# Mutations in a minibinder against a GvpL/GvpF gas vesicle protein

The target is a GvpL/GvpF family gas vesicle protein from Streptomyces.

Target sequence: MTVYVYAITGAGHPCRLDGLSGVGADPSGVRTVTADALRAVVSDVREEPRPKRRDLTAHQEVQDRLMADGTALPLRFGYTAPDDDAVRAVLEDRGQEYLAILERLDGSAEFHLRVAQAERRPA

Starting binder sequence: QKLNPRKRTQTFTVLGWTATLTRISSFSFEDDLNPYYIDSSGNRQPIDKIFKSSDELISFVEKKLKEELAKDPNLKEMHFFIRWDLRAQ

The predicted pose of the binder on its target:
């Protein structure tokens, strides 16, 4: 069993996870792991998921729910840890960094903007 | 042009160029979340603001596009990595 990590939140995030299946062929639901003032939103998986459409969608749905309800740091698809203690260790080791990131994200969103020369020929 | 920061993807026009705004929804533990744009020489330039309105974002992008086109008339595209204040809607 491996722990799949979707996002990091502050411990005060409501983390309403009802109805979210999570990634994996036999999804086990979505849960949290808390360390200090931080929380990781995770699922138990049998192996590291590959970026299949179903799993990419499940990953995005968890993050969308979290970001709709509060401030969350969404992680790239495929981040895993061997167990909950490994997740807690990362949260503790990088705790000040994550708290600073969450503070900067509080009430905001990140965007990529590509500006490209318009096509010269109409329709 | 009225943009909605809660949309996943949207487009608008700046100086006749097409701008595509896409929400970033994935990070790694190692990612640097500081906003920046890539100038005409390929260098990262910091952006020291969180945008609060469509007009502010469009004006900033227009200004930077004008500046970089003056330096490199062969510029074909620019990339910005920005933050937008959802509470200022």
């Amino acid at each position: 069993m491996t722990v799949y990590v979707y996002a990091i939140t502050g411990a005060g995030h409501p983390c309403r996870l009802d109805g979210l299946s999570g990634v994996g062929a036999d999804p086990s639901g979505v849960r949290t792991v808390t360390a200090d003032a931080l929380r990781a939103v995770v699922s138990d998986v049998r192996e590291e998921p590959r970026p299949k459409r179903r799993d990419l969608t499940a990953h995005q749905e968890v993050q969308d729910r979290l970001m709709a309800d509060g401030t969350a740091l969404p992680l790239r698809f495929g981040y895993t840890a061997p167990d909950d203690d490994a997740v807690r260790a990362v949260l503790e080791d990088r705790g000040q960094e994550y708290l600073a990131i969450l503070e900067r994200l509080d009430g905001s969103a990140e965007f990529h903007l590509r500006v490209a020369q318009a096509e010269r020929r109409p329709a | 042009q009225k943009l909605n920061p809660r949309k996943r993807t949207q487009t608008f026009t700046v100086l006749g160029w097409t701008a595509t705004l896409t929400r970033i929804s994935s990070f790694s533990f190692e990612d640097d979340l500081n906003p920046y744009y890539i100038d005409s020489s390929g260098n990262r330039q910091p952006i020291d603001k969180i945008f609060k309105s469509s007009d502010e974002l469009i004006s900033f992008v227009e200004k930077k596009l004008k500046e970089e086109l003056a330096k490199d008339p062969n510029l074909k595209e620019m990339h910005f990595f920005i933050r937008w204040d959802l509470r200022a809607q």

All structures and outcomes here are computed predictions, not laboratory measurements.

## Design 1: S25Y, S26V, F80M, R83S

The takeaway for S25Y, S26V, F80M and R83S is that predicted binding holds steady. In a binder loop, Y25 now rests against target M67 and P74, and V26 against target R76. On strand 5, M80 loses contact with target V115, and S83 trades a salt bridge to target E110 for a hydrogen bond. Gains and losses may cancel, and the starting binder remains the running best.

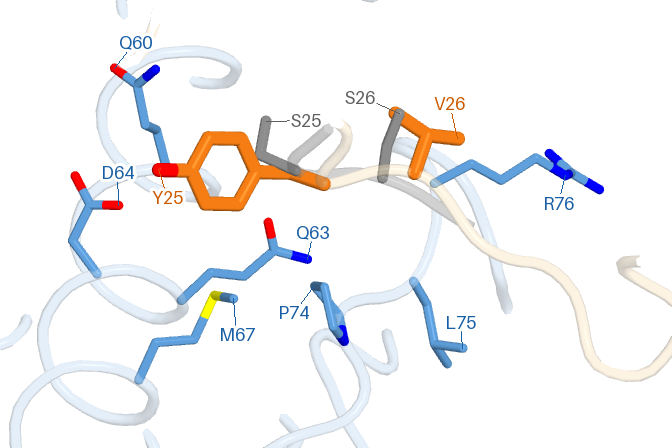
S25Y and S26V near target M67, P74 and R76, with old side chains gray, new ones orange and target residues blue. Only one of the repeated predictions is pictured each time, with dashes for its possible hydrogen bonds; the text goes by what most predictions agree on, which may be fewer bonds.

## Design 2: L65I, E77K

Relative to the running best, L65I and E77K leave modelled binding essentially unchanged. I65 on the binder's helix makes fuller contact with target V115, while the charge reversal on strand 5 removes a salt bridge to target R114. That bridge is either dispensable or offset by new packing. Neither mutation is kept.

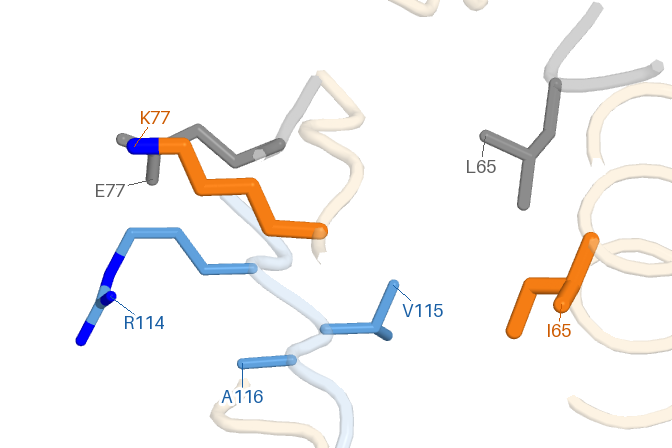
E77K and L65I with target R114, V115 and A116.

## Design 3: S26N, F29E

S26N and F29E make predicted binding no different. Neither new loop residue touches the target consistently, although binder F29 lay against target L75, Y79, R94 and Y98. That aromatic packing apparently contributes little in the starting binder. The pair is set aside.

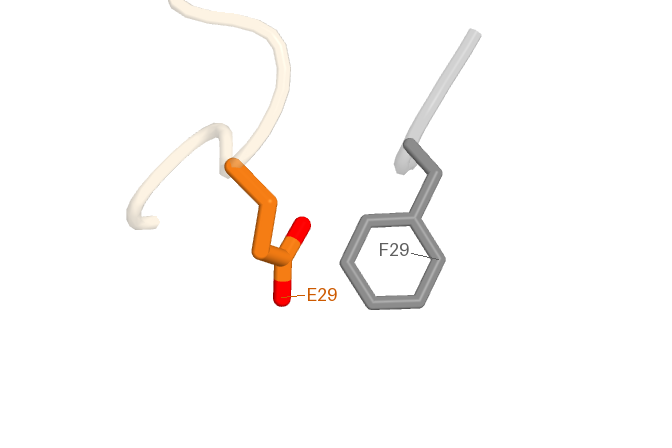
F29E, with the old binder laid onto the new pose and no target residue close enough to draw.

## Design 4: T20I, I24H, S26F, L33H

For T20I, I24H, S26F and L33H, the result is that predicted binding improves. Where serine only grazed the target, loop residue F26 meets the hydrophobic side chains of target L73 and I101 and forms backbone hydrogen bonds with target P74 and R76, taking over the latter from binder F27.

Nearby, binder H24 adds a hydrogen bond to target H112, which isoleucine's side chain cannot make. Binder H33 exchanges hydrophobic packing for a backbone hydrogen bond to target R104, and I20 preserves strand 2's pairing with target R114. F26 and H24 are plausible contributors, though neither is isolated. All four mutations enter the running best.

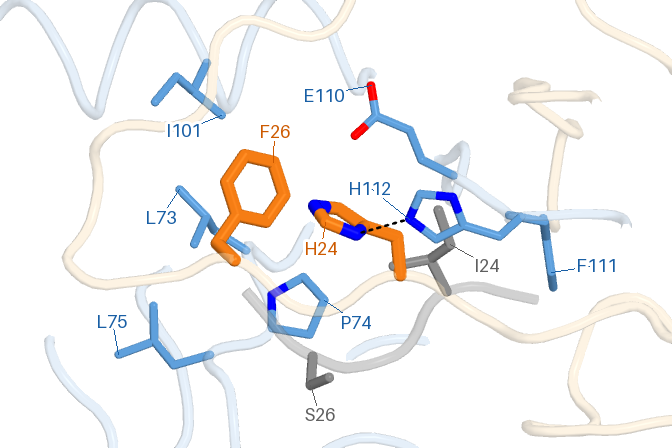
I24H and S26F with target L73, P74, I101, E110 and H112.

## Design 5: P5L, R6Y, I50K, I82Y

Against the running best, P5L, R6Y, I50K and I82Y weaken computed binding. Y82 on strand 5 keeps its backbone bond to target F111 but stops packing against it, suggesting that the larger, more polar ring fits poorly. In the binder's loops, L5 gains contact with that same phenylalanine, Y6 leaves target A68 and K50 makes no lasting contact. Binder H24 also loses its hydrogen bond to target H112. The set is discarded.

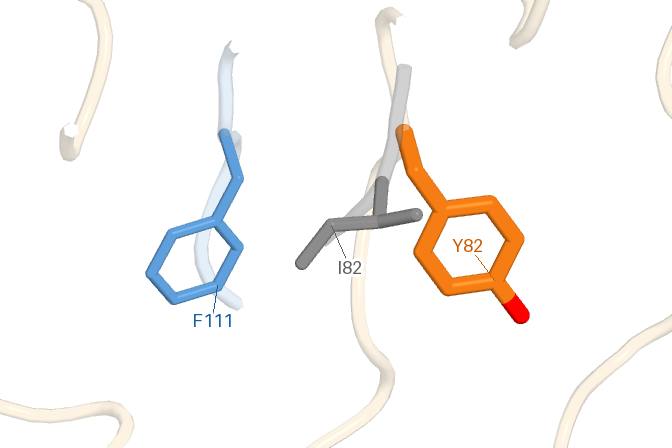
I82Y beside target F111.

## Design 6: P5T, H79D

P5T and H79D make predicted binding weaker. Loop residue T5 touches target F111, and D79 on strand 5 hydrogen-bonds to target H112, while binder H24 loses its own bond to that histidine. The two side chains may compete for one partner, although losing proline's rigidity could also matter. Neither mutation is retained.

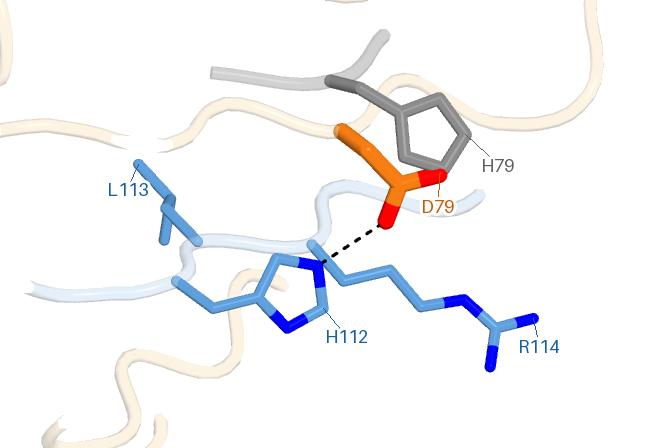
H79D with target H112, L113 and R114.

## Design 7: D31Q

The takeaway for D31Q is that modelled binding improves. This loop position has no stable target contact before or after, so the effect appears indirect. Elsewhere, binder S28 gains packing with target Y79, and binder R87 a salt bridge with target D106. Removing a negative charge near target E97 may help the loop settle. D31Q joins the running best.

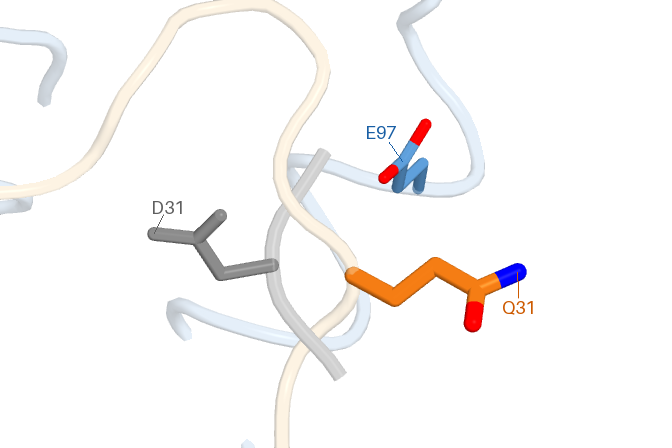
D31Q with target E97.

## Design 8: R6N, F26N, H79N, F81Y

With R6N, F26N, H79N and F81Y, predicted binding deteriorates sharply relative to the running best. Binder N26 gives up the packing against target L73, P74 and I101, along with both backbone bonds; a small polar amide probably cannot cover this hydrophobic patch. Binder N6 loses a marginal contact. On strand 5, Y81 leaves target E110, and N79 bonds to target H112 as binder H24 lets go of it. The blame cannot be divided, and all four are dropped.

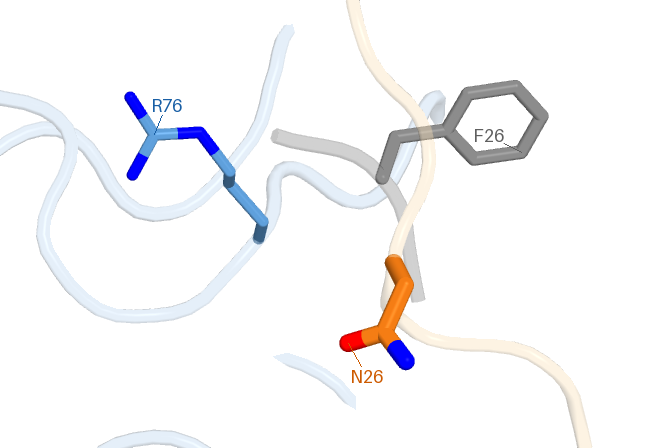
F26N near target R76, with the old binder laid onto the new pose.

## Design 9: P5S, G16E

P5S and G16E make computed binding much weaker. Before and after, these loop positions only brush target F111 and A118, respectively, so their contacts do not explain the drop. Proline and glycine may support loop shapes that the replacements disturb, and binder H24 again loses its bond to target H112. The running best stands.

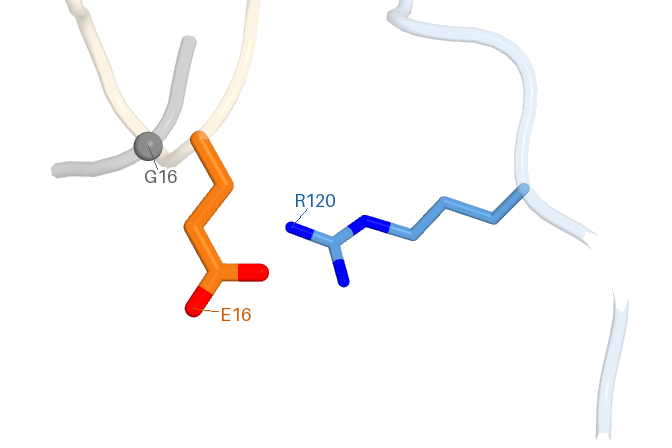
G16E with target R120.

## Design 10: F29Y, I38T

For F29Y and I38T, the finding is that predicted binding improves. Loop residue Y29 makes a backbone hydrogen bond to target R94, which phenylalanine only skimmed, so the new hydroxyl is not the evident cause. Position 38 on strand 3 has no persistent target contact with either side chain. Both mutations are carried forward, their separate effects unknown.

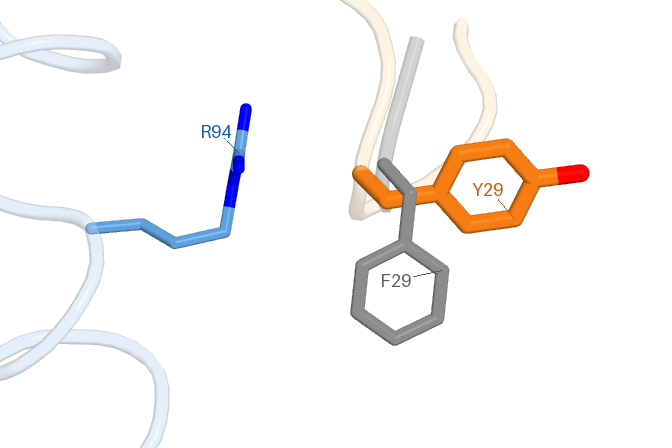
F29Y beside target R94.

## Design 11: F12L, L21V, F81D, R87W

Compared with the running best, F12L, L21V, F81D and R87W greatly reduce expected binding. The shorter L12 on strand 1 no longer reaches target L113, while V21 on strand 2 keeps its partners. Binder D81 replaces aromatic packing with a hydrogen bond to target H112 and may be repelled by target E110. Loop residue W87 touches target G70 but forfeits the salt bridge and hydrogen bond to target D106. Binder H24 and F26 lose contacts too. None of the mutations is kept.

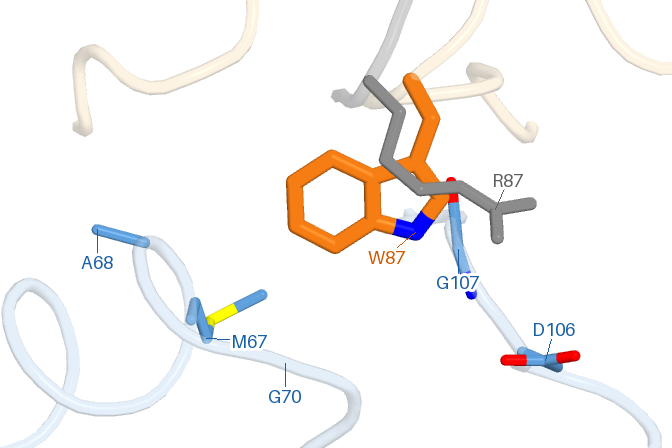
R87W with target M67, G70, D106 and G107.

## Design 12: V14I, I50L, K63E, L65F

V14I, I50L, K63E and L65F make predicted binding stronger. On the binder's helix, the larger F65 lies against target V115, which leucine scarcely reached, and L57 gains contact with target L113. Binder L50 only grazes target S108, while binder I14 and E63 stay off the interface. Fuller hydrophobic cover of the target strand is one possible cause, but no mutation is isolated. All four join the running best.

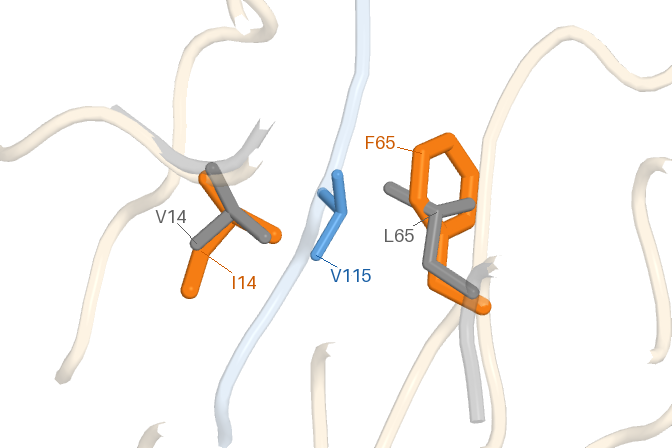
L65F and V14I with target V115.

## Design 13: L86I, R87Y

The takeaway for L86I and R87Y is that modelled binding deteriorates. In the binder's C-terminal loop, I86 loses contact with target S108. Binder Y87 hydrogen-bonds to the backbone of target M67 and G70 but, being uncharged, cannot replace arginine's salt bridge to target D106. Either loss could be responsible, and the pair is rejected.

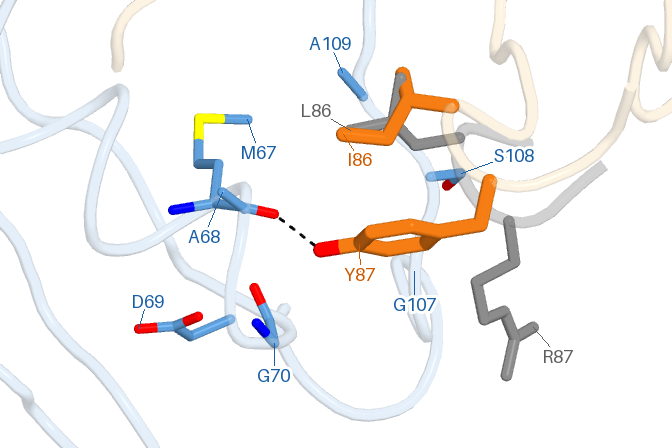
L86I and R87Y with target M67, G70, G107, S108 and A109.

## Design 14: L21S, F26Y, S28P, F65K

Relative to the running best, predicted binding with L21S, F26Y, S28P and F65K stays about the same. Binder Y26 retains the ring packing against target L73 and I101 and adds hydrogen bonds to target R104 and E110, while binder P28 preserves serine's contacts. Binder S21 and K65 give up hydrophobic packing along the target strand. The new bonds may compensate, or that packing may be dispensable. The set is not adopted.

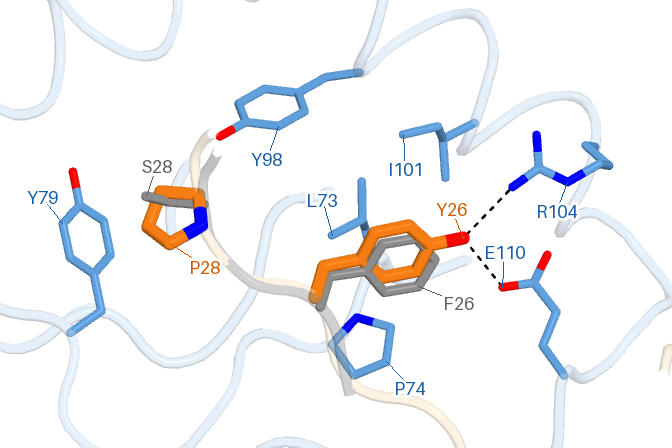
F26Y and S28P with target L73, Y79, I101, R104 and E110.

## Design 15: L86V

L86V makes expected binding much weaker. Valine keeps the binder loop's backbone bond to target G107 but no longer reaches target M67. Leucine's length and shape probably both matter, since the design with isoleucine, also branched near the backbone, keeps that contact yet still declines, albeit alongside R87Y. Leucine stays.

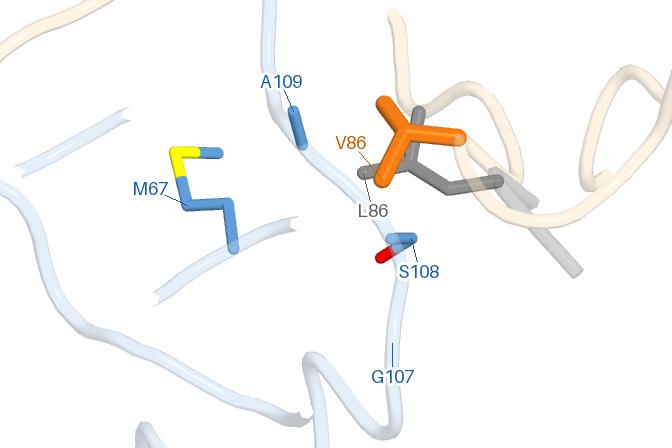
L86V with target M67, G107, S108 and A109.

## Design 16: F80Y

For F80Y, the result is that predicted binding holds steady. On strand 5, either ring lies against target L113 with the backbone bond intact, so the hydroxyl seems tolerated without benefit. The mutation is not kept.

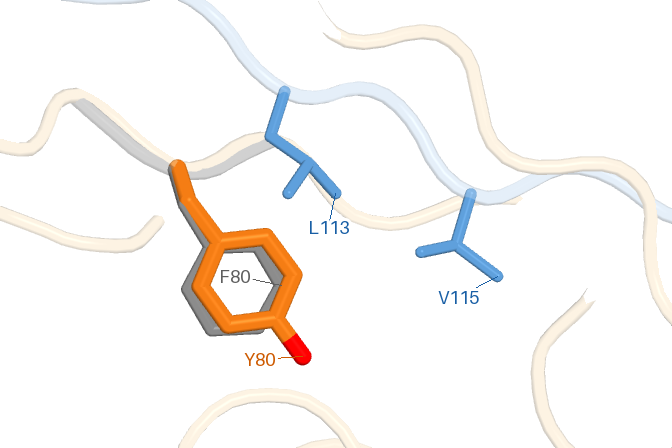
F80Y with target L113 and V115.

## The overall best design

Design 12 is the overall best, with predicted binding far stronger than the starting binder's. It carries V14I, T20I, I24H, S26F, F29Y, D31Q, L33H, I38T, I50L, K63E and L65F.

Final binder sequence: QKLNPRKRTQTFTILGWTAILTRHSFFSYEQDHNPYYTDSSGNRQPIDKLFKSSDELISFVEEKFKEELAKDPNLKEMHFFIRWDLRAQ

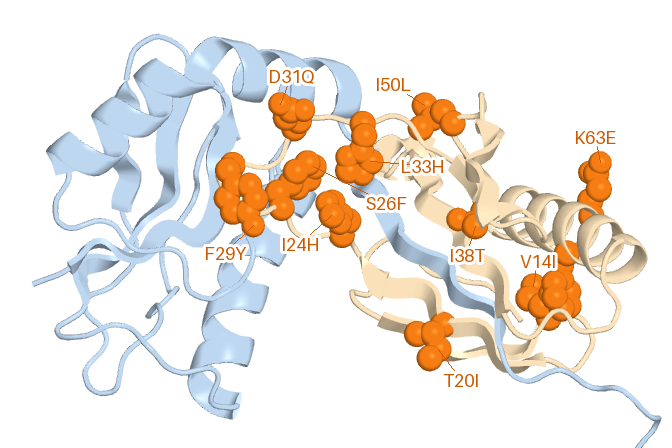
The whole final complex, with the target pale blue, the binder pale orange and side chains that differ from the start as orange spheres.

## What the target wants from a binder

The predictions favor a binder whose strands 2 and 5 pair with the target strand from A109 to A116, with hydrophobic side chains such as binder F12 and I82 covering target L113 and F111. The clearest single-mutation evidence supports leucine over valine at binder position 86 and glutamine over aspartate at 31. Combined mutations suggest an aromatic ring at 26 for target L73 and I101, histidine at 24 bonded to target H112, phenylalanine at 81 against target E110 and H112, and arginine at 87 for target D106. Binder position 80 accepts either phenylalanine or tyrosine.

The predictions disfavor designs that replace binder P5 or G16, put asparagine or aspartate at 79, introduce tyrosine at 82, or exchange the rings at 26 and 81 for small polar side chains, although none of these changes is tested alone. Every such design also loses the hydrogen bond from binder H24 to target H112, which makes that contact worth preserving.